The starting design is a 120-residue nanobody (VHH) directed at a protease inhibitor I42 family protein from Rosenbergiella, possibly just one domain of it. Every structure and binding effect described here is calculated, and none has been measured.

Target sequence: MNRYTMIIAGIAMLLSLPALATDQKQRLEGVEGQLVQLVVASHPTTGYQWMIKQLPKQLIFISADHQHPENCPKGAVGCPTQQTFTFIAQQKGSADLQLIYGRSFDKASWKVETVAVTIK

Starting nanobody, numbered sequentially rather than by an antibody scheme: DVQLVESGGGLVQPGGSLRLSCAASGDISSPLSVGWYRQAPGKQRELVATISSGGSTNYADSVKGRFTISRDNAKNTVYLQMNSLRPEDTAVYYCNADVPLRPGMRVLYWGQGTLVTVSS

Predicted complex (target, then binder):
């Protein structure tokens, strides 16, 4: 006595789905002359790191640094680190910054990430 | 875009008080996480205080009990109330904002700084 199934077709007009799309701006914004830092999570002990594929002319690259989290247990492997890319916004305009996440010698691992850039 | 403007710096006698402001402007959809940093001549920039988007605060040991960070979300402004000022508090004070772009990627924006001089 465990069989029940009823499928009612044609009630689509009673279902209202909320609009879940949020128009979030996912871009690096800056003002000409401003120092801007992009901070990304990485796993360098697995050989994975972020690399710059294409730097737009609106940005001057200054440095890339790695930081280990202070709360990583001693002797642990695979703790995430942070890479910090430091730029100067040198020129107004909009362009794309292209990054690669992957292992340097394994092109099959590469994933291109694009960051829209707007400098005012 | 996120633009940060510090104000409220100046010359003050030891034991005096100043209130710094960090006003964030531009297309801001949520409260920012903000940090105050300072850099004295010949020294590295150091963290002074932070306030998260949820209002949680943290302080450097050197300023605990003397400095108070607070926020006014309606104005998108963060304040640093500095009391009992000492000559070693002399520095350029910077605010920064931490803006997430996507999971594992965030941008740090810096203001231009405001000078605080504590001297008789």
């Amino acid at each position: 006595m465990n069989r029940y199934t009823m499928i009612i077709a044609g009630i689509a007009m009673l279902l209202s789905l909320p609009a879940l799309a949020t128009d979030q701006k996912q871009r690096l914004e800056g003002v000409e002359g401003q120092l801007v830092q992009l901070v990304v999570a990485s796993h360098p002990t697995t050989g994975y790191q972020w690399m710059i594929k294409q730097l737009p002319k609106q940005l001057i690259f200054i440095s890339a640094d790695h930081q280990h989290p202070e709360n990583c247990p001693k002797g642990a492997v695979g703790c995430p680190t942070q890479q910090t890319f430091t730029f100067i916004a040198q020129q107004k305009g909009s362009a794309d910054l292209q990054l690669i996440y992957g292992r340097s010698f394994d092109k099959a691992s590469w994933k291109v990430e694009t960051v829209a850039v707007t400098i005012k | 875009d996120v633009q940060l403007v510090e104000s409220g710096g100046g010359l003050v006698q030891p034991g005096g008080s100043l209130r710094l402001s960090c006003a964030a402007s531009g297309d801001i959809s949520s409260p920012l996480s903000v940090g105050w940093y300072r850099q004295a001549p010949g020294k590295q920039r150091e963290l002074v205080a932070t306030i998260s988007s949820g209002g949680s605060t943290n302080y450097a040991d050197s300023v605990k009990g003397r400095f108070t960070i607070s926020r006014d979300n309606a104005k998108n402004t963060v304040y640093l109330q500095m009391n009992s000022l000492r000559p070693e508090d002399t520095a350029v004070y910077y605010c920064n904002a931490d803006v997430p772009l996507r999971p594992g990627m965030r941008v740090l924006y810096w203001g231009q700084g405001t000078l605080v001089t504590v001297s008789s």

The nanobody lays CDR3 along a target strand, where the backbones of binder G104, R106 and L108 hydrogen-bond to target A41, V39 and Q37. Binder M105 rests against target L38, V40, W50 and V115, while binder R102 forms a salt bridge with target E113. From the framework, binder D1, Q3 and W110 reach target residues including K120, V31 and Q34. Each round mutates the reference, meaning the best design so far, and is compared with it.

Problem: In round 1, what does R102->L in CDR3 do?

Solution: Computed binding goes down sharply. Arginine pairs with target E113 and donates a hydrogen bond to the backbone of target T114. Leucine's side chain can do neither, which may be why the variant cannot be placed reliably. The reference stays.

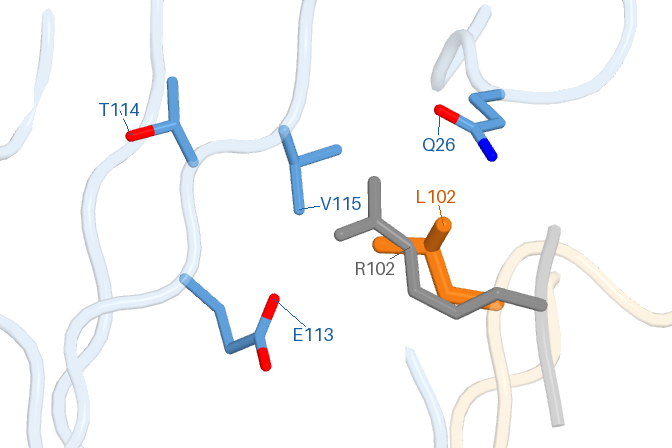
R102->L near target Q26, E113 and T114, with the old side chain gray, the new one orange and target residues blue. Only one of the repeated predictions is pictured each time, with dashes for its possible hydrogen bonds; the discussion ignores those that don't recur across predictions.

Problem: Round 2 combines D27->S in CDR1 with L108->N in CDR3. How does the pair fare?

Solution: It is strongly disfavored by the calculation and is dropped. Binder D27 has no lasting target contact, whereas L108 lies against target Q37 and V39. Asparagine may cover that surface poorly, but the variant's position is uncertain and neither mutation is tested alone.

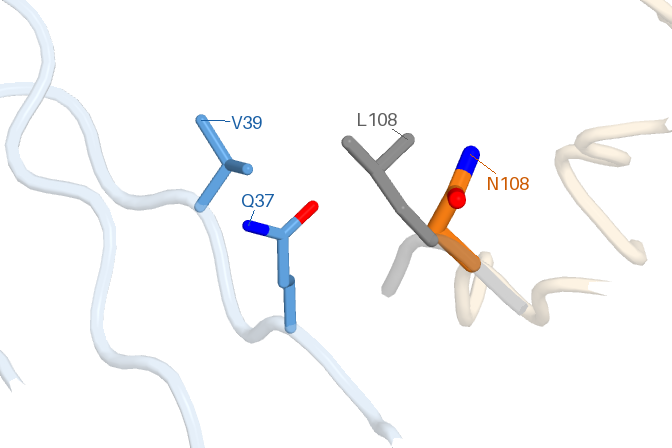
L108->N, overlaid on the reference pose, beside target Q37 and V39.

Problem: What follows from L101->W and R106->Y, both in CDR3, in round 3?

Solution: The variant scores far below the reference, which stands. Binder L101 leans on target Q26 and R27, and binder R106 lies over target V39 and hydrogen-bonds to target Q82. Adding aromatic bulk might crowd the loop, though no dependable binding mode emerges to show this.

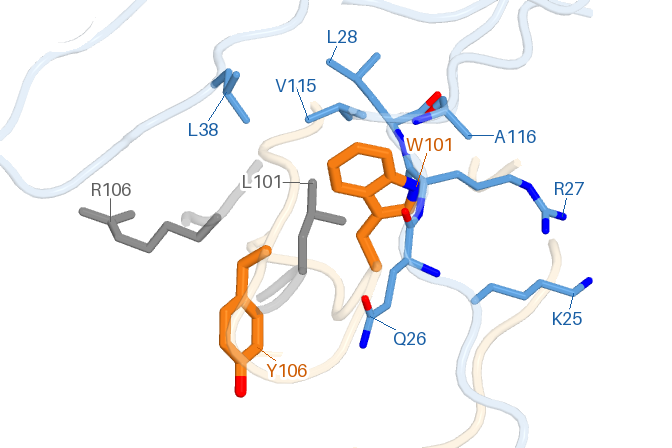
L101->W and R106->Y, overlaid on the reference pose, near target Q26, R27 and L38.

Problem: Round 4 puts smaller residues at those positions, L101->V and R106->S. What is the effect?

Solution: The predicted effect is strongly negative, and both are discarded. Valine has less reach toward target Q26 and R27, and serine offers little to cover target V39. With no trustworthy placement, their separate contributions are unknown.

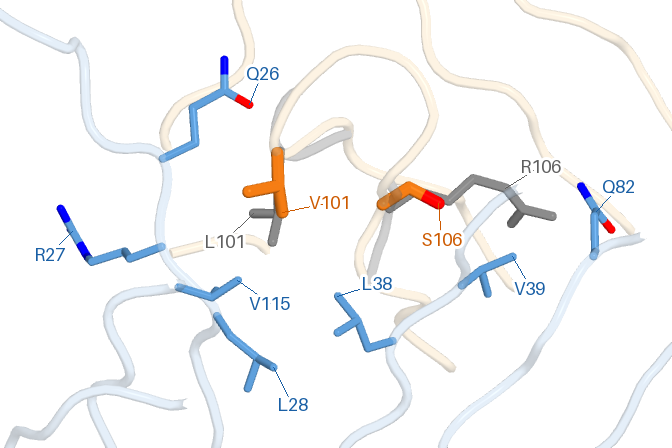
L101->V and R106->S near target Q26, R27, V39 and Q82.

Problem: How do D27->E in CDR1 and G104->E in CDR3 perform in round 5?

Solution: Computed binding goes down, so the reference is unchanged. Binder E27 grazes target Q24, and E104 keeps the backbone bond to target A41 while adding side-chain contact there. However, the nanobody shifts, and binder D1, Q3 and Y109 lose their packing against target K120, V31 and E29, respectively. Those losses may outweigh the local gain.

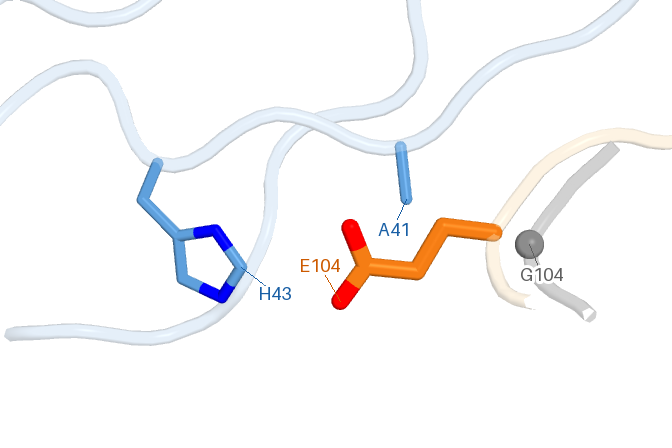
G104->E beside target A41 and H43.

Problem: In round 6, what happens with R102->Y in CDR3?

Solution: The calculation heavily disfavors it, and arginine stays. Tyrosine can donate a hydrogen bond but has no positive charge for target E113, and the variant finds no convincing fit. Together with the leucine result, this suggests a need for arginine's charge or its long, flexible reach.

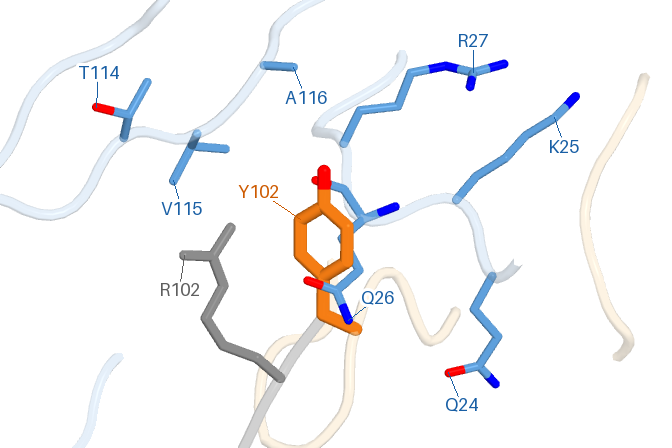
R102->Y, overlaid on the reference pose, near target K25, Q26 and T114.

Problem: Round 7 pairs D27->N in CDR1 with L101->G in CDR3. Where does this variant land?

Solution: It scores above the reference and replaces it. Binder N27 remains without a regular target partner, and G101 only brushes target Q26, giving up leucine's packing.

The surroundings rearrange. Binder R102 trades its hydrogen bond to the backbone of target T114 for one to that of target Q24, and settles against target K25. The backbone of binder V2 gains a bond to target Q34, while binder M105 leaves target L38 and V115. Glycine's flexibility may permit this adjustment, but the credit belongs to the pair.

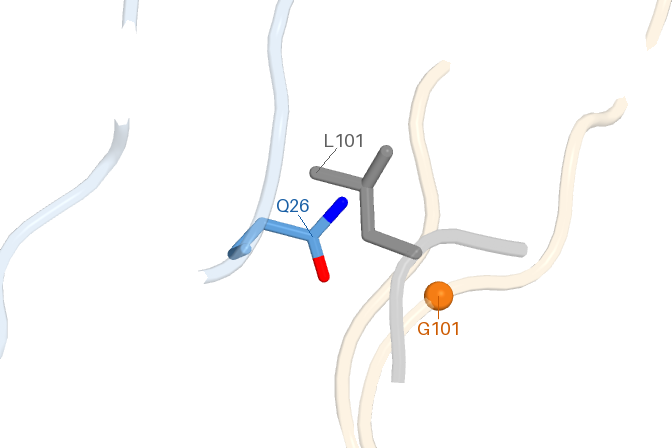
L101->G beside target Q26, with the earlier binder overlaid on the variant's pose.

Problem: What does R106->Q in CDR3 do by itself in round 8?

Solution: Computed binding falls steeply, so the mutation is not kept. Arginine spans target V39 and reaches target Q82. Glutamine can still form hydrogen bonds, but it is shorter and may cover this strand less well. The predicted complex is too uncertain to confirm that.

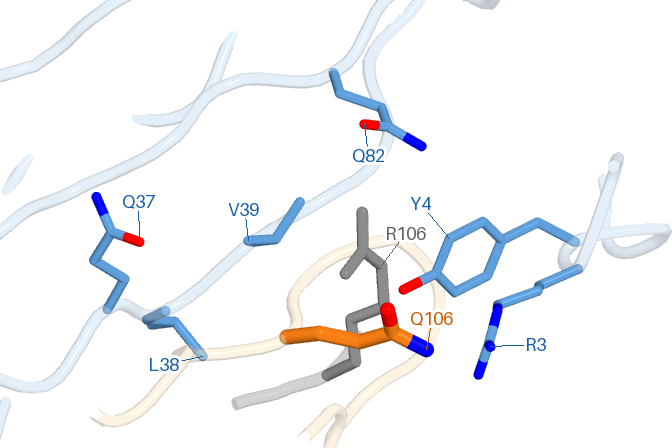
R106->Q, overlaid on the reference pose, near target Q37, V39 and Q82.

Problem: Round 9 tries N27->Q in CDR1 with P103->E in CDR3. What is the outcome?

Solution: The pair scores far below the reference and is set aside. Neither position holds a consistent target contact before or after. Binder V107 gains packing against target L28, but binder V2 loses its bond to target Q34, and binder Y109 loses both its bond to target E29 and its contact with target V36. The effect therefore appears indirect.

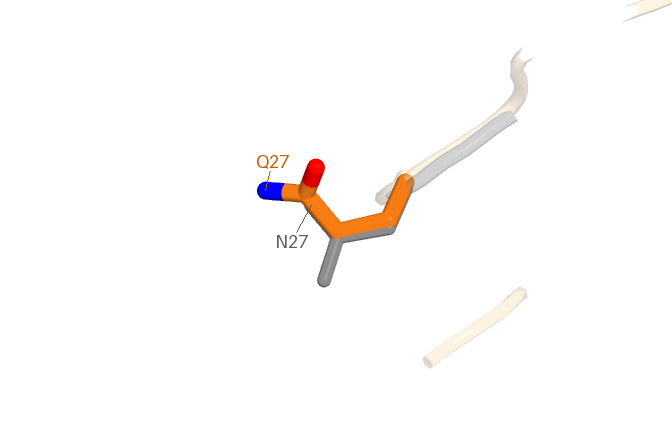
N27->Q, with the earlier binder overlaid on the variant's pose and no target residue near enough to draw.

Problem: What does P103->E do alone in round 10?

Solution: The predicted effect is large and negative, so proline remains. No reliable binding mode is found, even though binder P103 has no stable target contact to lose. Its ring restricts the backbone and may shape CDR3; alternatively, a new negative charge may sit badly near target E113.

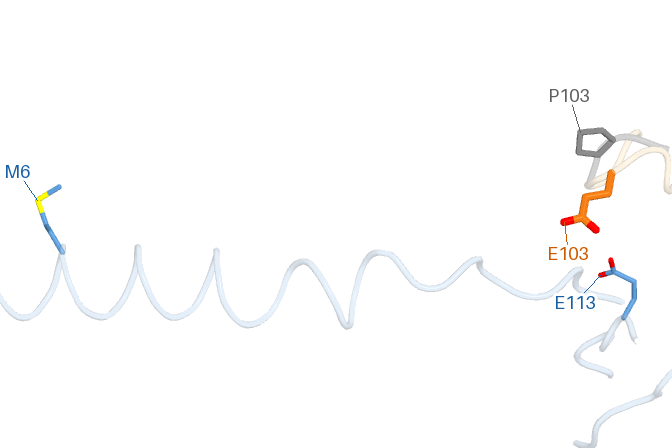
P103->E with target M6 and E113.

Problem: How does L32->N in CDR1 fare in round 11?

Solution: It is favored by the calculation and joins the reference. Neither leucine nor the more polar asparagine touches the target consistently, so the contacts do not explain the gain.

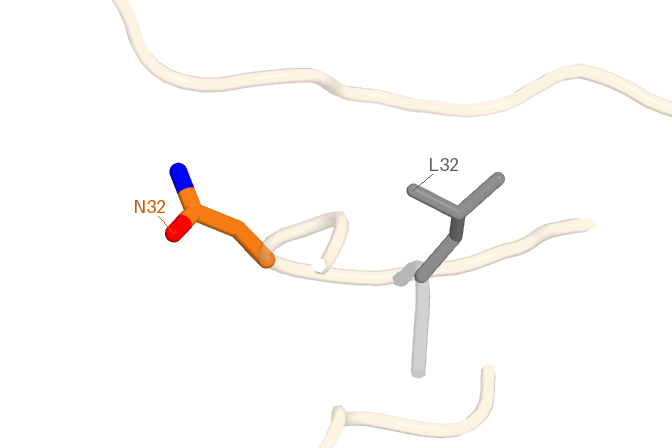
L32->N, with the earlier binder overlaid on the variant's pose and no target residue near enough to draw.

Problem: Round 12 makes Y109->E, at the end of CDR3. What results?

Solution: Computed binding drops a long way, and the reference holds. Tyrosine hydrogen-bonds to the backbone of target E29 and nestles against target E29 and V36. Glutamate removes the ring and brings a negative charge toward an acidic residue and a nonpolar one, plausibly explaining why the variant has no well-defined position.

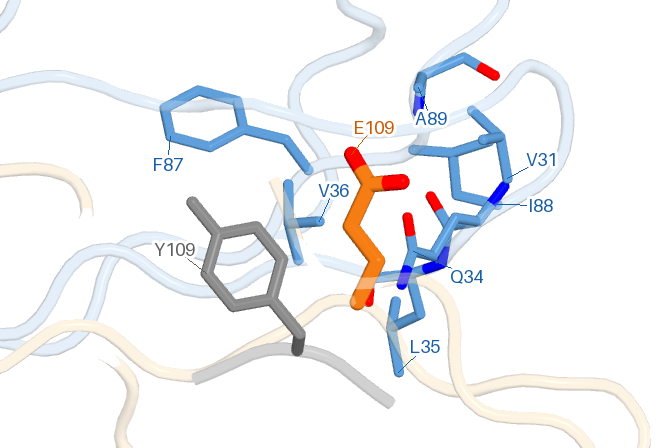
Y109->E, overlaid on the reference pose, near target Q34, L35 and V36.

Problem: In round 13, what is the effect of Y109->F, which removes only the hydroxyl?

Solution: The variant scores below the reference and is not adopted. Phenylalanine keeps no lasting target contact, and binder V2, Q3 and W110 lose interactions with target Q34, V31 and L35, respectively. New packing appears for binder V107 on target L28 and binder Q112 on target Q34. The hydroxyl seems to anchor the ring, and with it this end of the interface.

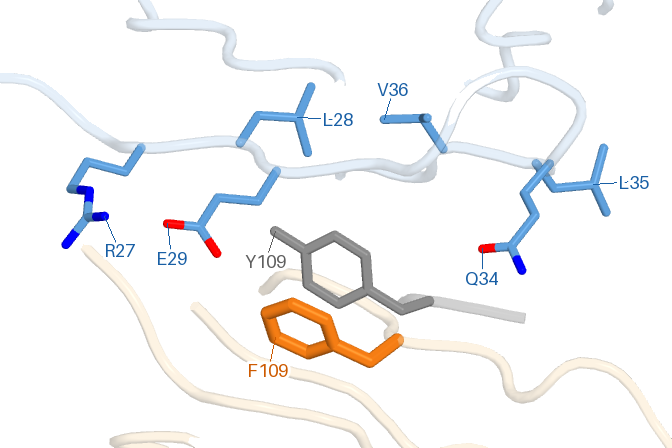
Y109->F near target L28, E29 and V36.

Problem: What does V107->I in CDR3 bring in round 14?

Solution: Computed binding goes up, and this becomes the reference. Valine only skims the target here, whereas isoleucine sits firmly against target Q26, L28 and L38. Binder V2 also gains a backbone hydrogen bond with target E29. The extra carbon probably fills space beside the target leucines while preserving the beta-branched shape that suits a strand.

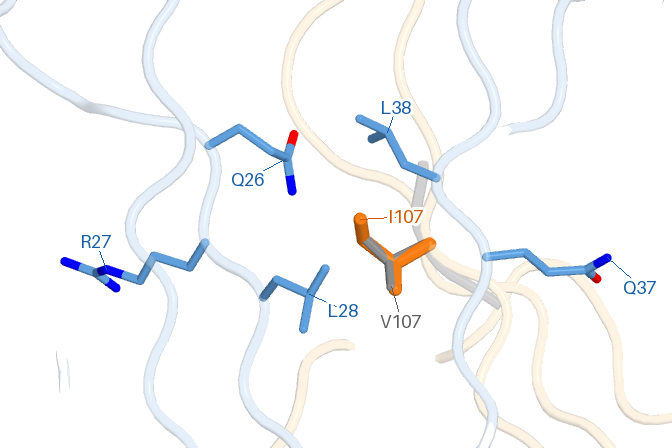
V107->I among target Q26, L28 and L38.

Problem: Round 15 combines R106->Y and L108->T in CDR3. How do they compare?

Solution: The pair scores about level with the reference, which is retained. The backbone bonds to target V39 and Q37 survive. Binder Y106 still covers target V39 but loses the bond to target Q82, and T108 gives up leucine's packing. Those lost contacts therefore look dispensable in this setting. Tyrosine at 106 fared much worse in round 3, with a different partner mutation and reference.

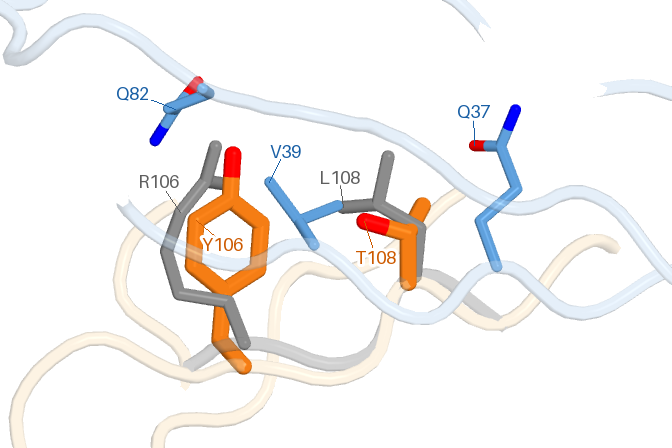
R106->Y and L108->T beside target Q37, V39 and Q82.

Problem: What do R102->K and Y109->W, both in CDR3, do in round 16?

Solution: They are strongly disfavored by the calculation, and neither is carried forward. Binder K102 keeps contact with target Q26 and makes a salt bridge to target E113, which arginine no longer does in this reference, but loses target Q24 and K25. Binder W109 lies against target L28 and E29, without tyrosine's hydrogen bond or its contact with target V36. Binder V2 also loses its bonds to target E29 and Q34. Either mutation could be responsible, and the salt bridge does not rescue the pair.

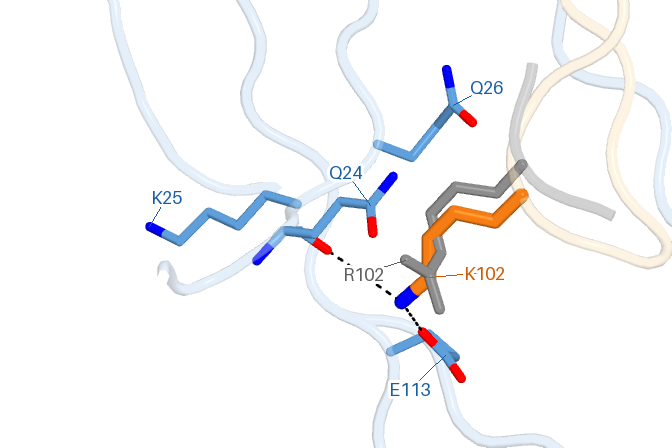
R102->K near target Q24, K25, Q26 and E113.

Problem: In round 17, how does Y109->N in CDR3 perform?

Solution: The predicted effect is strongly negative, leaving the reference in place. Asparagine can donate a hydrogen bond, but probably lacks the length and surface to reach the backbone of target E29 while covering target V36. The variant cannot be positioned with any certainty.

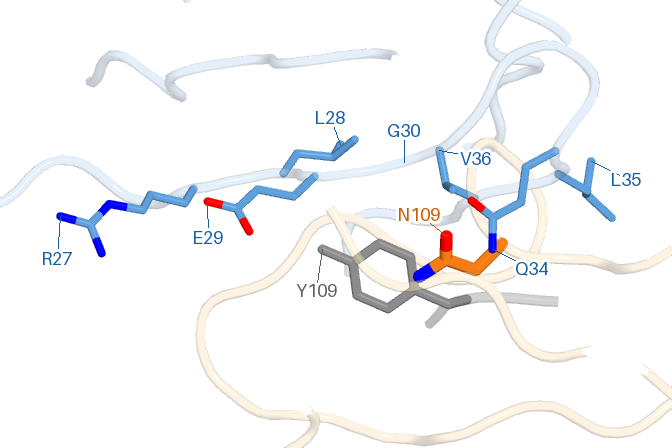
Y109->N, overlaid on the reference pose, near target L28, E29 and V36.

The best design overall comes from round 14 and carries D27->N, L32->N, L101->G and V107->I. It scores far above the starting design, and its interface is predicted with confidence.

Final sequence: DVQLVESGGGLVQPGGSLRLSCAASGNISSPNSVGWYRQAPGKQRELVATISSGGSTNYADSVKGRFTISRDNAKNTVYLQMNSLRPEDTAVYYCNADVPGRPGMRILYWGQGTLVTVSS

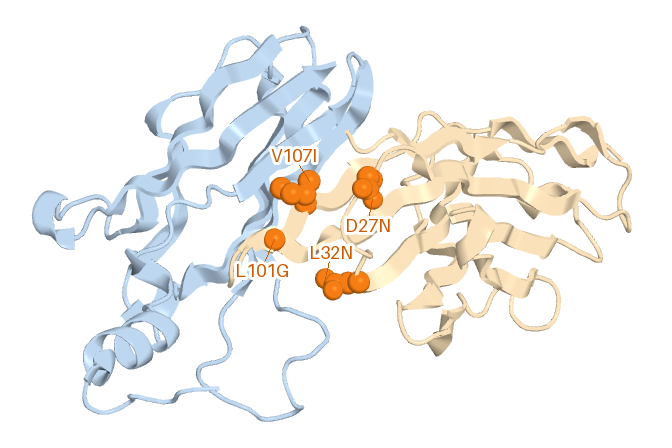
The final complex, with the target pale blue, the binder pale orange and side chains that differ from the start as orange spheres.

For this target, the predictions favor a binder that pairs its backbone with the exposed strand, using positions 104, 106, 108 and 110 against target A41, V39, Q37 and L35. Along that stretch, they favor isoleucine at 107 to meet target L28 and L38, and tyrosine at 109 to supply both ring and hydroxyl. Position 106 appears to need a large side chain over target V39: arginine serves, as does tyrosine when paired with threonine at 108. Binder M105, against target V40 and W50, and the N-terminal contacts complete the site, though these residues were never varied.

In the loop, the calculations prefer arginine at 102, facing target Q24 to Q26, proline at 103, and glycine at 101 alongside asparagine at 27. Asparagine at 32 is also favored, for no evident structural reason. They argue against replacing binder R102 or Y109, shortening R106, or introducing glutamate at 103 or, at least together with D27->E, at 104.